# Reading a minibinder's interface with a DUF3168 protein

The binder covers a stretch of β-sheet and its neighboring loops on the target, a DUF3168 domain-containing protein from Rhodospirillales. This surface mixes aromatic and aliphatic side chains with polar and charged ones. The binder, a 75-residue miniprotein, meets it with helices, loops and a strand.

Target sequence: MILLSPVIERLRGIKNAAGGKLAHLVEGSIAYAAATKAGAALGDGPNFYVLPLGDLPEPAKAEGGPQVVMSQFQVQVFQRLHGSVQGFTKEAELVDLENRILGSLLGWRPETWLGPLSLARAGLSDFKDQELWWGMAFQTRYLLQPKS

Starting binder sequence: SKKEKIKKKLLKKLIRILKKKGYSKKQIKNLVKRVKKLFAQGIIDLALFILRQVIKGLEKGRFSIDEDGRLIWII

Here is the predicted structure of the unmutated complex.
Amino acid sequence: MILLSPVIERLRGIKNAAGGKLAHLVEGSIAYAAATKAGAALGDGPNFYVLPLGDLPEPAKAEGGPQVVMSQFQVQVFQRLHGSVQGFTKEAELVDLENRILGSLLGWRPETWLGPLSLARAGLSDFKDQELWWGMAFQTRYLLQPKS
Amino acid sequence: SKKEKIKKKLLKKLIRILKKKGYSKKQIKNLVKRVKKLFAQGIIDLALFILRQVIKGLEKGRFSIDEDGRLIWII
């Protein structure tokens, strides 16, 4: 399983069009679990939550040889659509948010031994009242080698 | 208005897709209620965008619906 703290740190560094921080919060799976509980107070966002999706090893091509492992994680984005000063008012704001996340992560290698990140899936995850959850699943690959 | 006509057309399409996928009357009613609340409280263009995304996600098999009409994202 890969470390996701480099992903969190990179997302915290993304700037919006005004030069300020793009995200209000960037957190991991523990914070996500709290954020998705009934009655959670989430503010206006945008909040990014980085979650592991697991590893999928491919069979070794030769007995005792190395395996390619596909590792996936998701960025779950919370955004309030309408309400306070910072709520989204139009679709273009969501498109801009997604594009800035993609621009930061696509092709980036969180570690030197990882392949570049690619997008596996993006789209609506959930909505409730005026609260939007938008999901973006990324993948990378690494080589799992047996000890010699 | 033109946007109200689009809303009605998309809601009919949503209900048809949910019935075809075998969701219960309660599940359909709950999701439709949540979508209508978006239109009642939100900006119509954003509500239309979300409704289109719900329809697209259902057509692509990207999520399912729980007992309360909440989306469960399938990865």

All structures and binding changes here are a computational model's predictions, not observations. Each variant carries mutations in the binder and is compared with the parent, meaning the best design up to that point.

## The helices over the target's sheet

Q: Binder Arg34, in helix 2, forms a salt bridge with target Asp126 and a hydrogen bond to the backbone of target Phe127. Both it and binder Val35 rest against Phe127. What do R34E and V35I do together?

A: Predicted affinity is much lower, and the binder cannot be placed reliably. Putting a negative charge beside target Asp126 probably hurts, but the added bulk at position 35 may matter too.

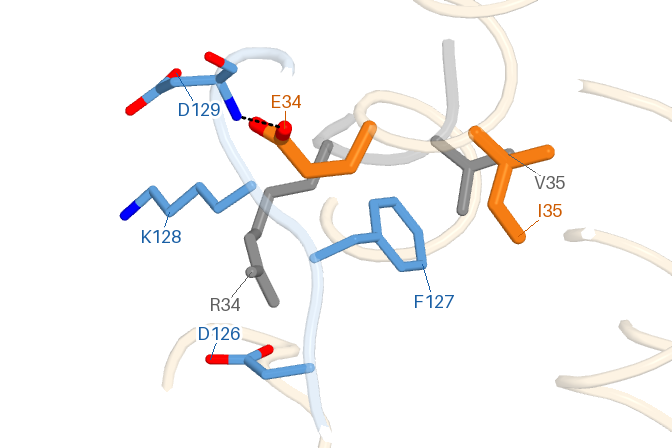
R34E and V35I near target Asp126, Phe127 and Asp129, with old side chains in gray, new ones in orange and target residues in blue. These views use one predicted model apiece and draw its polar contacts as dashes; only those that persist from model to model count as bonds in the text.

Q: In helix 3, binder Ile50 touches target Leu81, Phe127 and Leu132, while binder Gln53 lies against target Leu124 and Trp134. How does a variant with I50E and Q53V fare?

A: The calculation strongly disfavors it and finds no dependable binding geometry. Burying a carboxylate among hydrophobic side chains is a likely cause, although the effect of shortening Gln53 cannot be separated out.

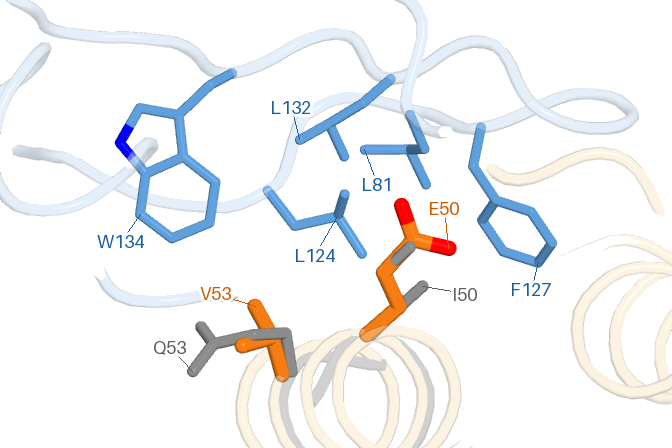
I50E and Q53V, laid onto the parent's pose, with target Leu81, Leu124, Phe127, Leu132 and Trp134.

Q: Binder Gly42, in the loop between these helices, grazes target Gln130, and binder Phe63, in strand 1, just reaches target Leu124. What follows from G42Y with F63K?

A: Predicted affinity is far lower, and the arrangement of the complex becomes uncertain. Such faint contacts do not explain the loss. Tyrosine might strain the loop, or lysine might disturb the binder's own packing.

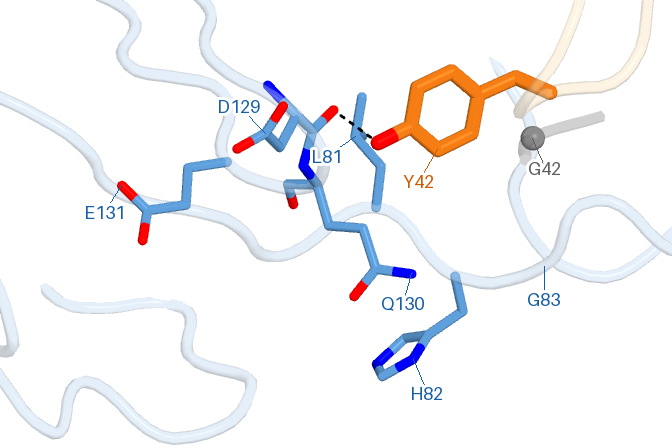
G42Y beside target Leu81, His82, Asp129 and Gln130.

Q: Binder Ile75, at the C-terminus, lightly brushes target Leu53, Gln72, Arg121 and Ala137. What happens when I75E accompanies R34E, which removes the arginine contacting target Asp126 and Phe127?

A: This variant is disfavored by the calculation. Binder Glu34 lies against target Phe127 and Lys128 and hydrogen-bonds to the backbone of Asp129, but it loses the salt bridge and sits near that aspartate's negative charge, which plausibly carries a cost. Binder Glu75 makes only faint contacts. The drop is smaller than with R34E and V35I, so the accompanying mutation seems to matter.

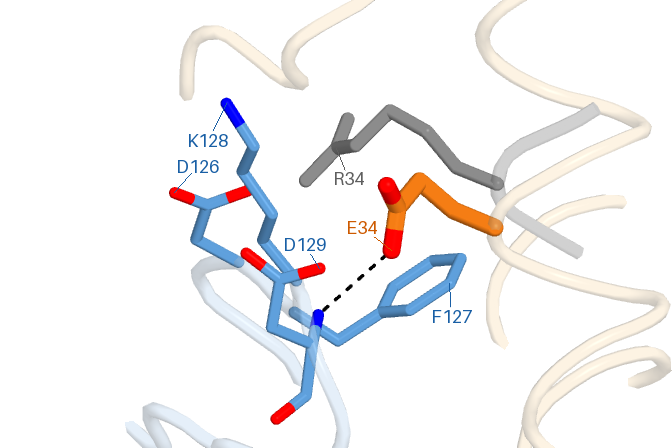
R34E with target Asp126, Phe127, Lys128 and Asp129.

Q: R34G and V35A shrink two binder residues that lean on target Phe127, one of which also pairs with target Asp126. What is the result?

A: Predicted affinity is much lower, with no trustworthy model of the complex. Smaller residues presumably cover Phe127 less well, and glycine may also loosen the helix.

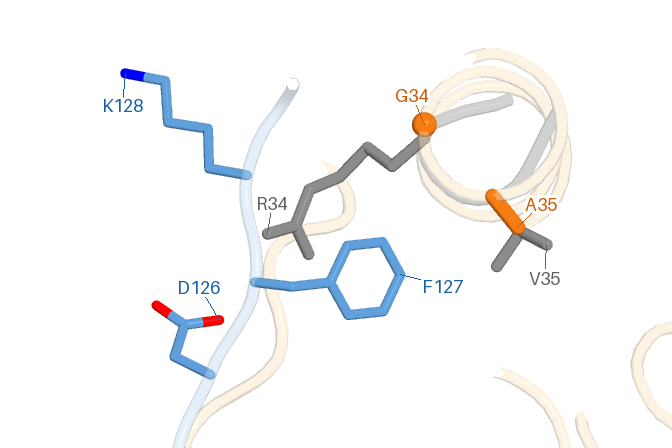
R34G and V35A near target Asp126, Phe127 and Lys128.

Q: Binder Lys29, also in helix 2, has no consistent contact with the target. What does K29R do?

A: Predicted affinity is essentially unchanged, and the starting design remains the parent. Arginine keeps the positive charge and likewise finds no regular partner on the target.

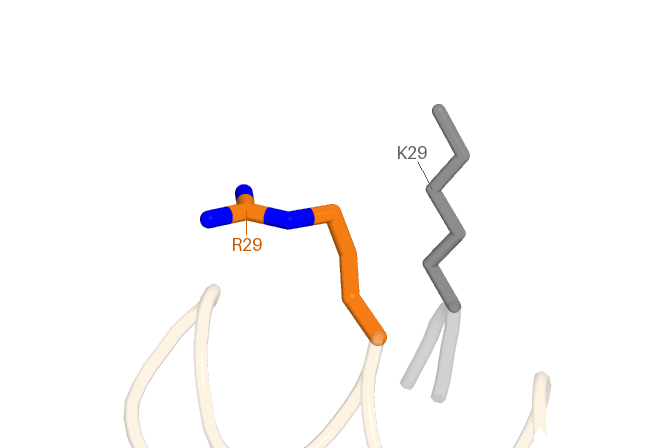
K29R, with no target residue close enough to be drawn.

## The binder's strands and nearby positions

Q: Binder Arg70, in strand 2, forms a salt bridge with target Asp126. How does R70Y compare with the parent?

A: It is strongly disfavored by the calculation. The tyrosine hardly reaches Asp126, and binder Lys37 no longer packs against target Asp129. Because this mutation is made alone, it offers good evidence that the charge pair matters and that a neutral ring cannot stand in for it.

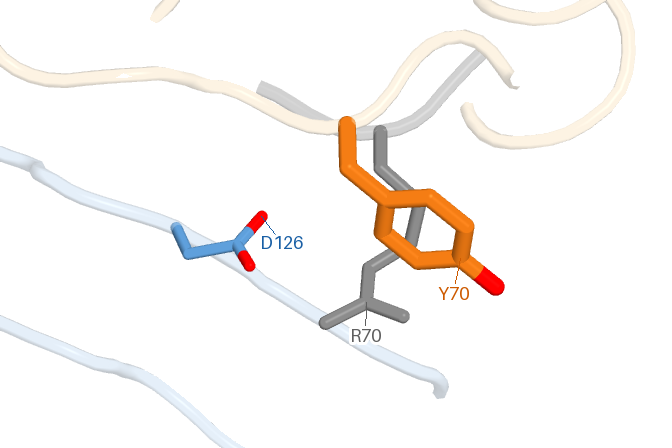
R70Y beside target Asp126.

Q: Binder Ile50 contacts target Leu81, Phe127 and Leu132, and binder Leu71 lies along the target strand from Leu124 to Phe127. What comes of I50V with L71A?

A: The pair gives a far lower predicted affinity. Binder Val50 retains only target Phe127, while binder Ala71 skims target Ser125 and Asp126. Lost hydrophobic packing is the likely reason, though either mutation could account for most of it.

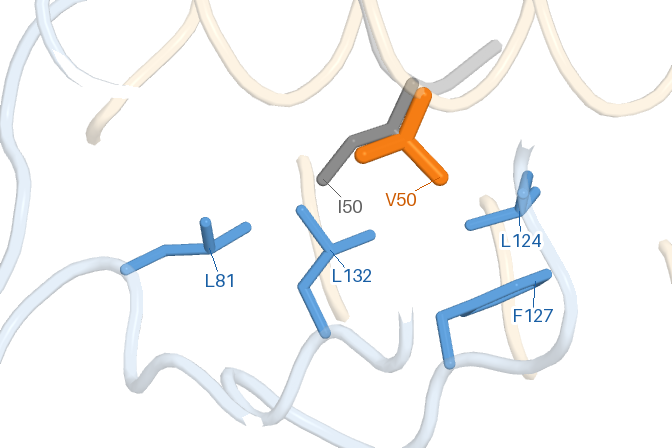
I50V among target Leu81, Leu124, Phe127 and Leu132.

Q: Binder Arg62, in the loop just before strand 1, sits close to target Arg121. What is the effect of R62H?

A: Predicted affinity is higher, and this variant becomes the parent. Binder His62 packs against Arg121 and forms a hydrogen bond with it, although binder Lys37 loses its packing with target Asp129. A mostly neutral histidine probably relieves the repulsion between two positive charges and allows a closer fit.

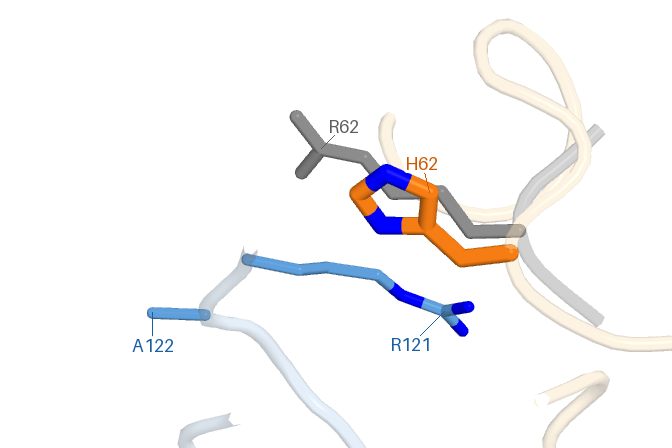
R62H next to target Arg121 and Ala122.

## The helical face and the target's loops

Q: In this parent, binder Arg34 and Val35 both still touch target Phe127. How do R34G and V35S affect the design?

A: The calculation heavily disfavors them and cannot settle on a placement for the binder. As with R34G and V35A, reduced cover for Phe127 and a less stable helix are both plausible causes.

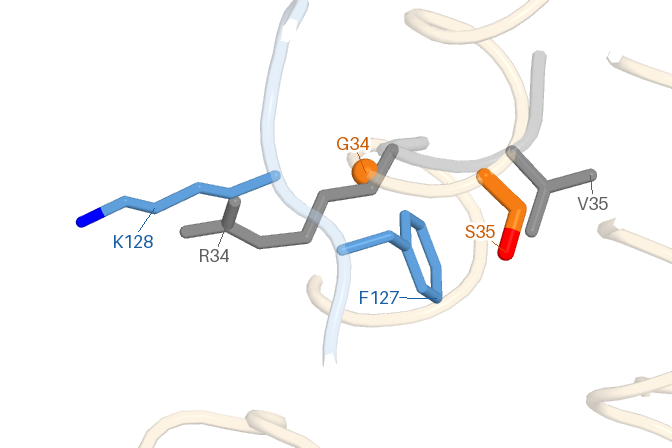
R34G and V35S near target Phe127 and Lys128.

Q: Binder Leu46, in helix 3, now rests on target Thr89, Lys90 and Glu91, while binder Phe63 only grazes target Arg121 and Leu124. What do L46M and F63L bring?

A: Predicted affinity is much higher, and both mutations are carried forward. Binder Met46 contacts target Leu81, Lys90 and Glu91, and binder Leu63 settles against target Ser125. Meanwhile, binder Leu71 gives up packing with target Leu124 and Ser125 and a backbone hydrogen bond to Asp126. Flexible methionine may follow the target's surface more closely, and leucine may fit the sheet better than a ring, but neither mutation is tested alone.

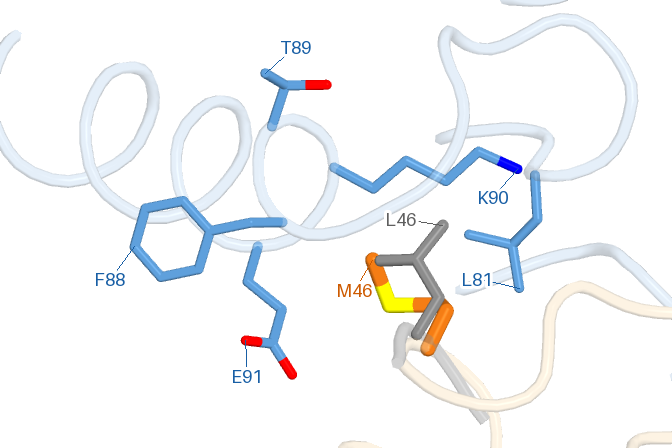
L46M with target Leu81, Phe88, Thr89, Lys90 and Glu91.

## The connecting loop and the C-terminal tail

Q: Binder Ile43, in the loop before helix 3, has no persistent target contact in the current parent. What does I43P change?

A: Predicted affinity stays about level, so the parent is kept. The proline meets target His82 and Gly83, while binder Val54 loses contact with target Leu124. The gain and the loss may offset each other.

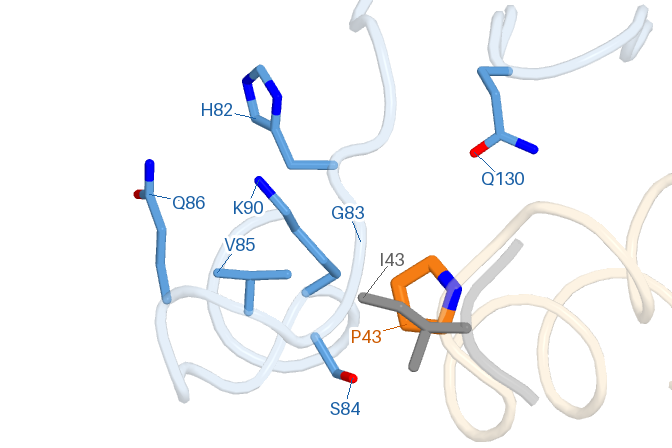
I43P near target His82, Gly83, Lys90 and Gln130.

Q: Binder Gly42 makes a glancing contact with target Gln130, and binder Ile75 now sits against target Leu53. How does G42A with I75V fare?

A: The calculation has no clear preference, and the variant is not adopted. Binder Ala42 just reaches target Leu81, and binder Val75 keeps the Leu53 contact, so the interface changes little.

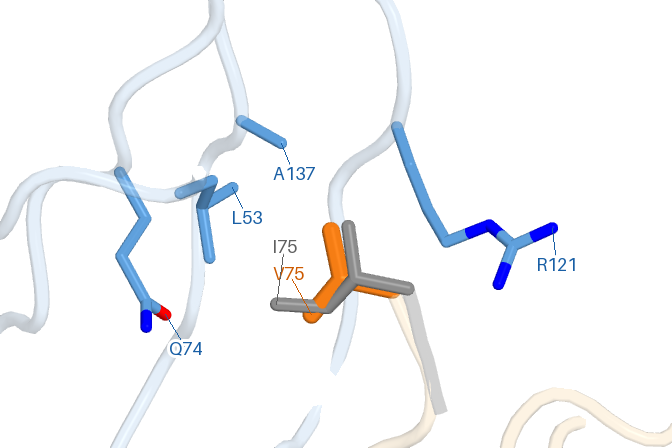
I75V, from the variant that also carries G42A, with target Leu53, Gln74, Arg121 and Ala137.

Q: What happens with I75V alone, which shortens the binder side chain touching target Leu53?

A: Again predicted affinity is about the same, and the parent stands. Valine still reaches Leu53, suggesting that isoleucine's extra carbon adds little here.

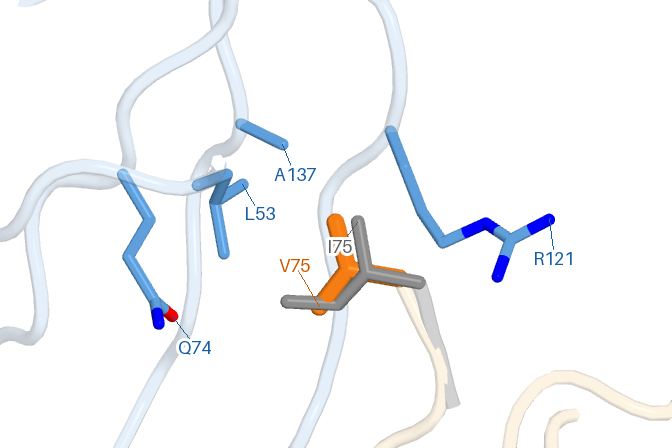
I75V alone, with target Leu53, Gln74, Arg121 and Ala137.

Q: Binder Gly42 skims target Gln130, and binder Ile43 lacks a regular partner. What is the outcome of combining G42A and I43P?

A: The pair is favored by the calculation and gives a new parent. Binder Ala42 packs against target Leu81 and Gln130, and binder Pro43 against target Leu81, His82 and Thr89. Nearby, binder Lys37 and Gln41 gain packing with target Asp129, and binder Met46 with target Thr89. Neither mutation helps in its earlier setting, so they appear to cooperate. Both restrict backbone motion, and together they may hold the loop in a shape that fits the target.

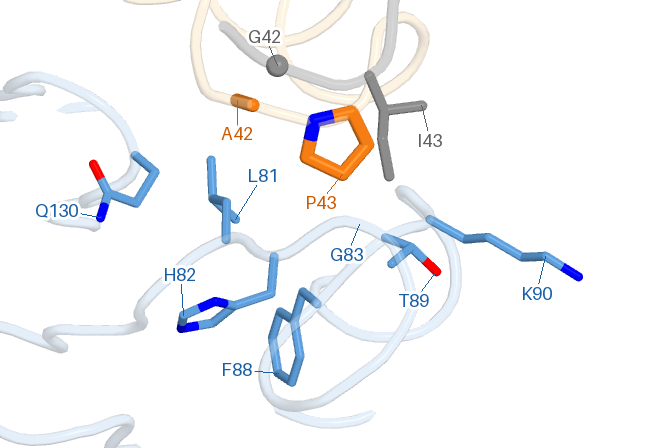
G42A and I43P with target Leu81, His82, Thr89 and Gln130.

Q: Binder Ile74 makes a backbone hydrogen bond to target Arg121. What does I74L do?

A: It leaves predicted affinity roughly where it is and is not carried forward. The backbone bond persists, as it needs no particular side chain. Binder Trp73 gains contact with target Gln76 and binder Ile75 with target Arg121, while binder His62 loses its hydrogen bond to Arg121, perhaps an even exchange.

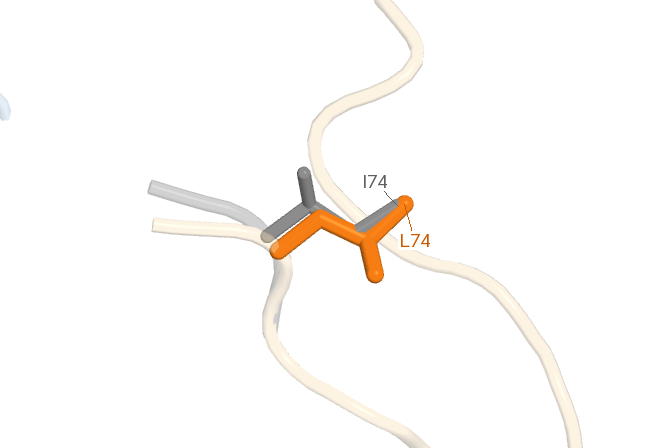
I74L, shown without any target residues.

## What the target wants from a binder

The best design overall carries G42A, I43P, L46M, R62H and F63L. Its predicted affinity is much higher than that of the starting design, and its interface is modelled with confidence.

Final binder sequence: SKKEKIKKKLLKKLIRILKKKGYSKKQIKNLVKRVKKLFAQAPIDMALFILRQVIKGLEKGHLSIDEDGRLIWII

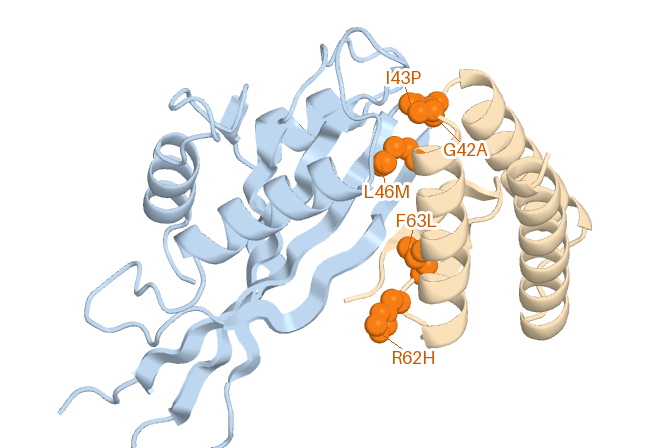
The final complex, with the target in pale blue, the binder in pale orange and side chains that differ from the start as orange spheres.

The predictions favor generous hydrophobic cover around target Phe127, Leu124 and Leu132, supplied by binder Leu31, Leu38, Ile50, Val54 and Leu71. Binder Phe49 lies against target Leu94 and Trp134, and binder Trp73 spreads across the sheet, although neither aromatic is tested by mutation.

Around this patch, the calculation prefers a positive side chain at binder position 70, facing target Asp126, and histidine over arginine at position 62, facing target Arg121. It also favors keeping binder Arg34 and Val35 beside target Phe127. Two pairs of binder residues raise predicted affinity: nonpolar Met46 with Leu63, and the compact, less flexible Ala42 with Pro43 against the target's loops. Binder positions 29, 74 and 75 tolerate conservative mutations without a clear gain.

The predictions argue against giving up the binder's Arg70 salt bridge, shrinking positions 34 and 35 or 50 and 71 together, and combining G42Y with F63K. Glutamate at binder position 34 or 50 also looks unpromising, though that evidence comes only from paired mutations.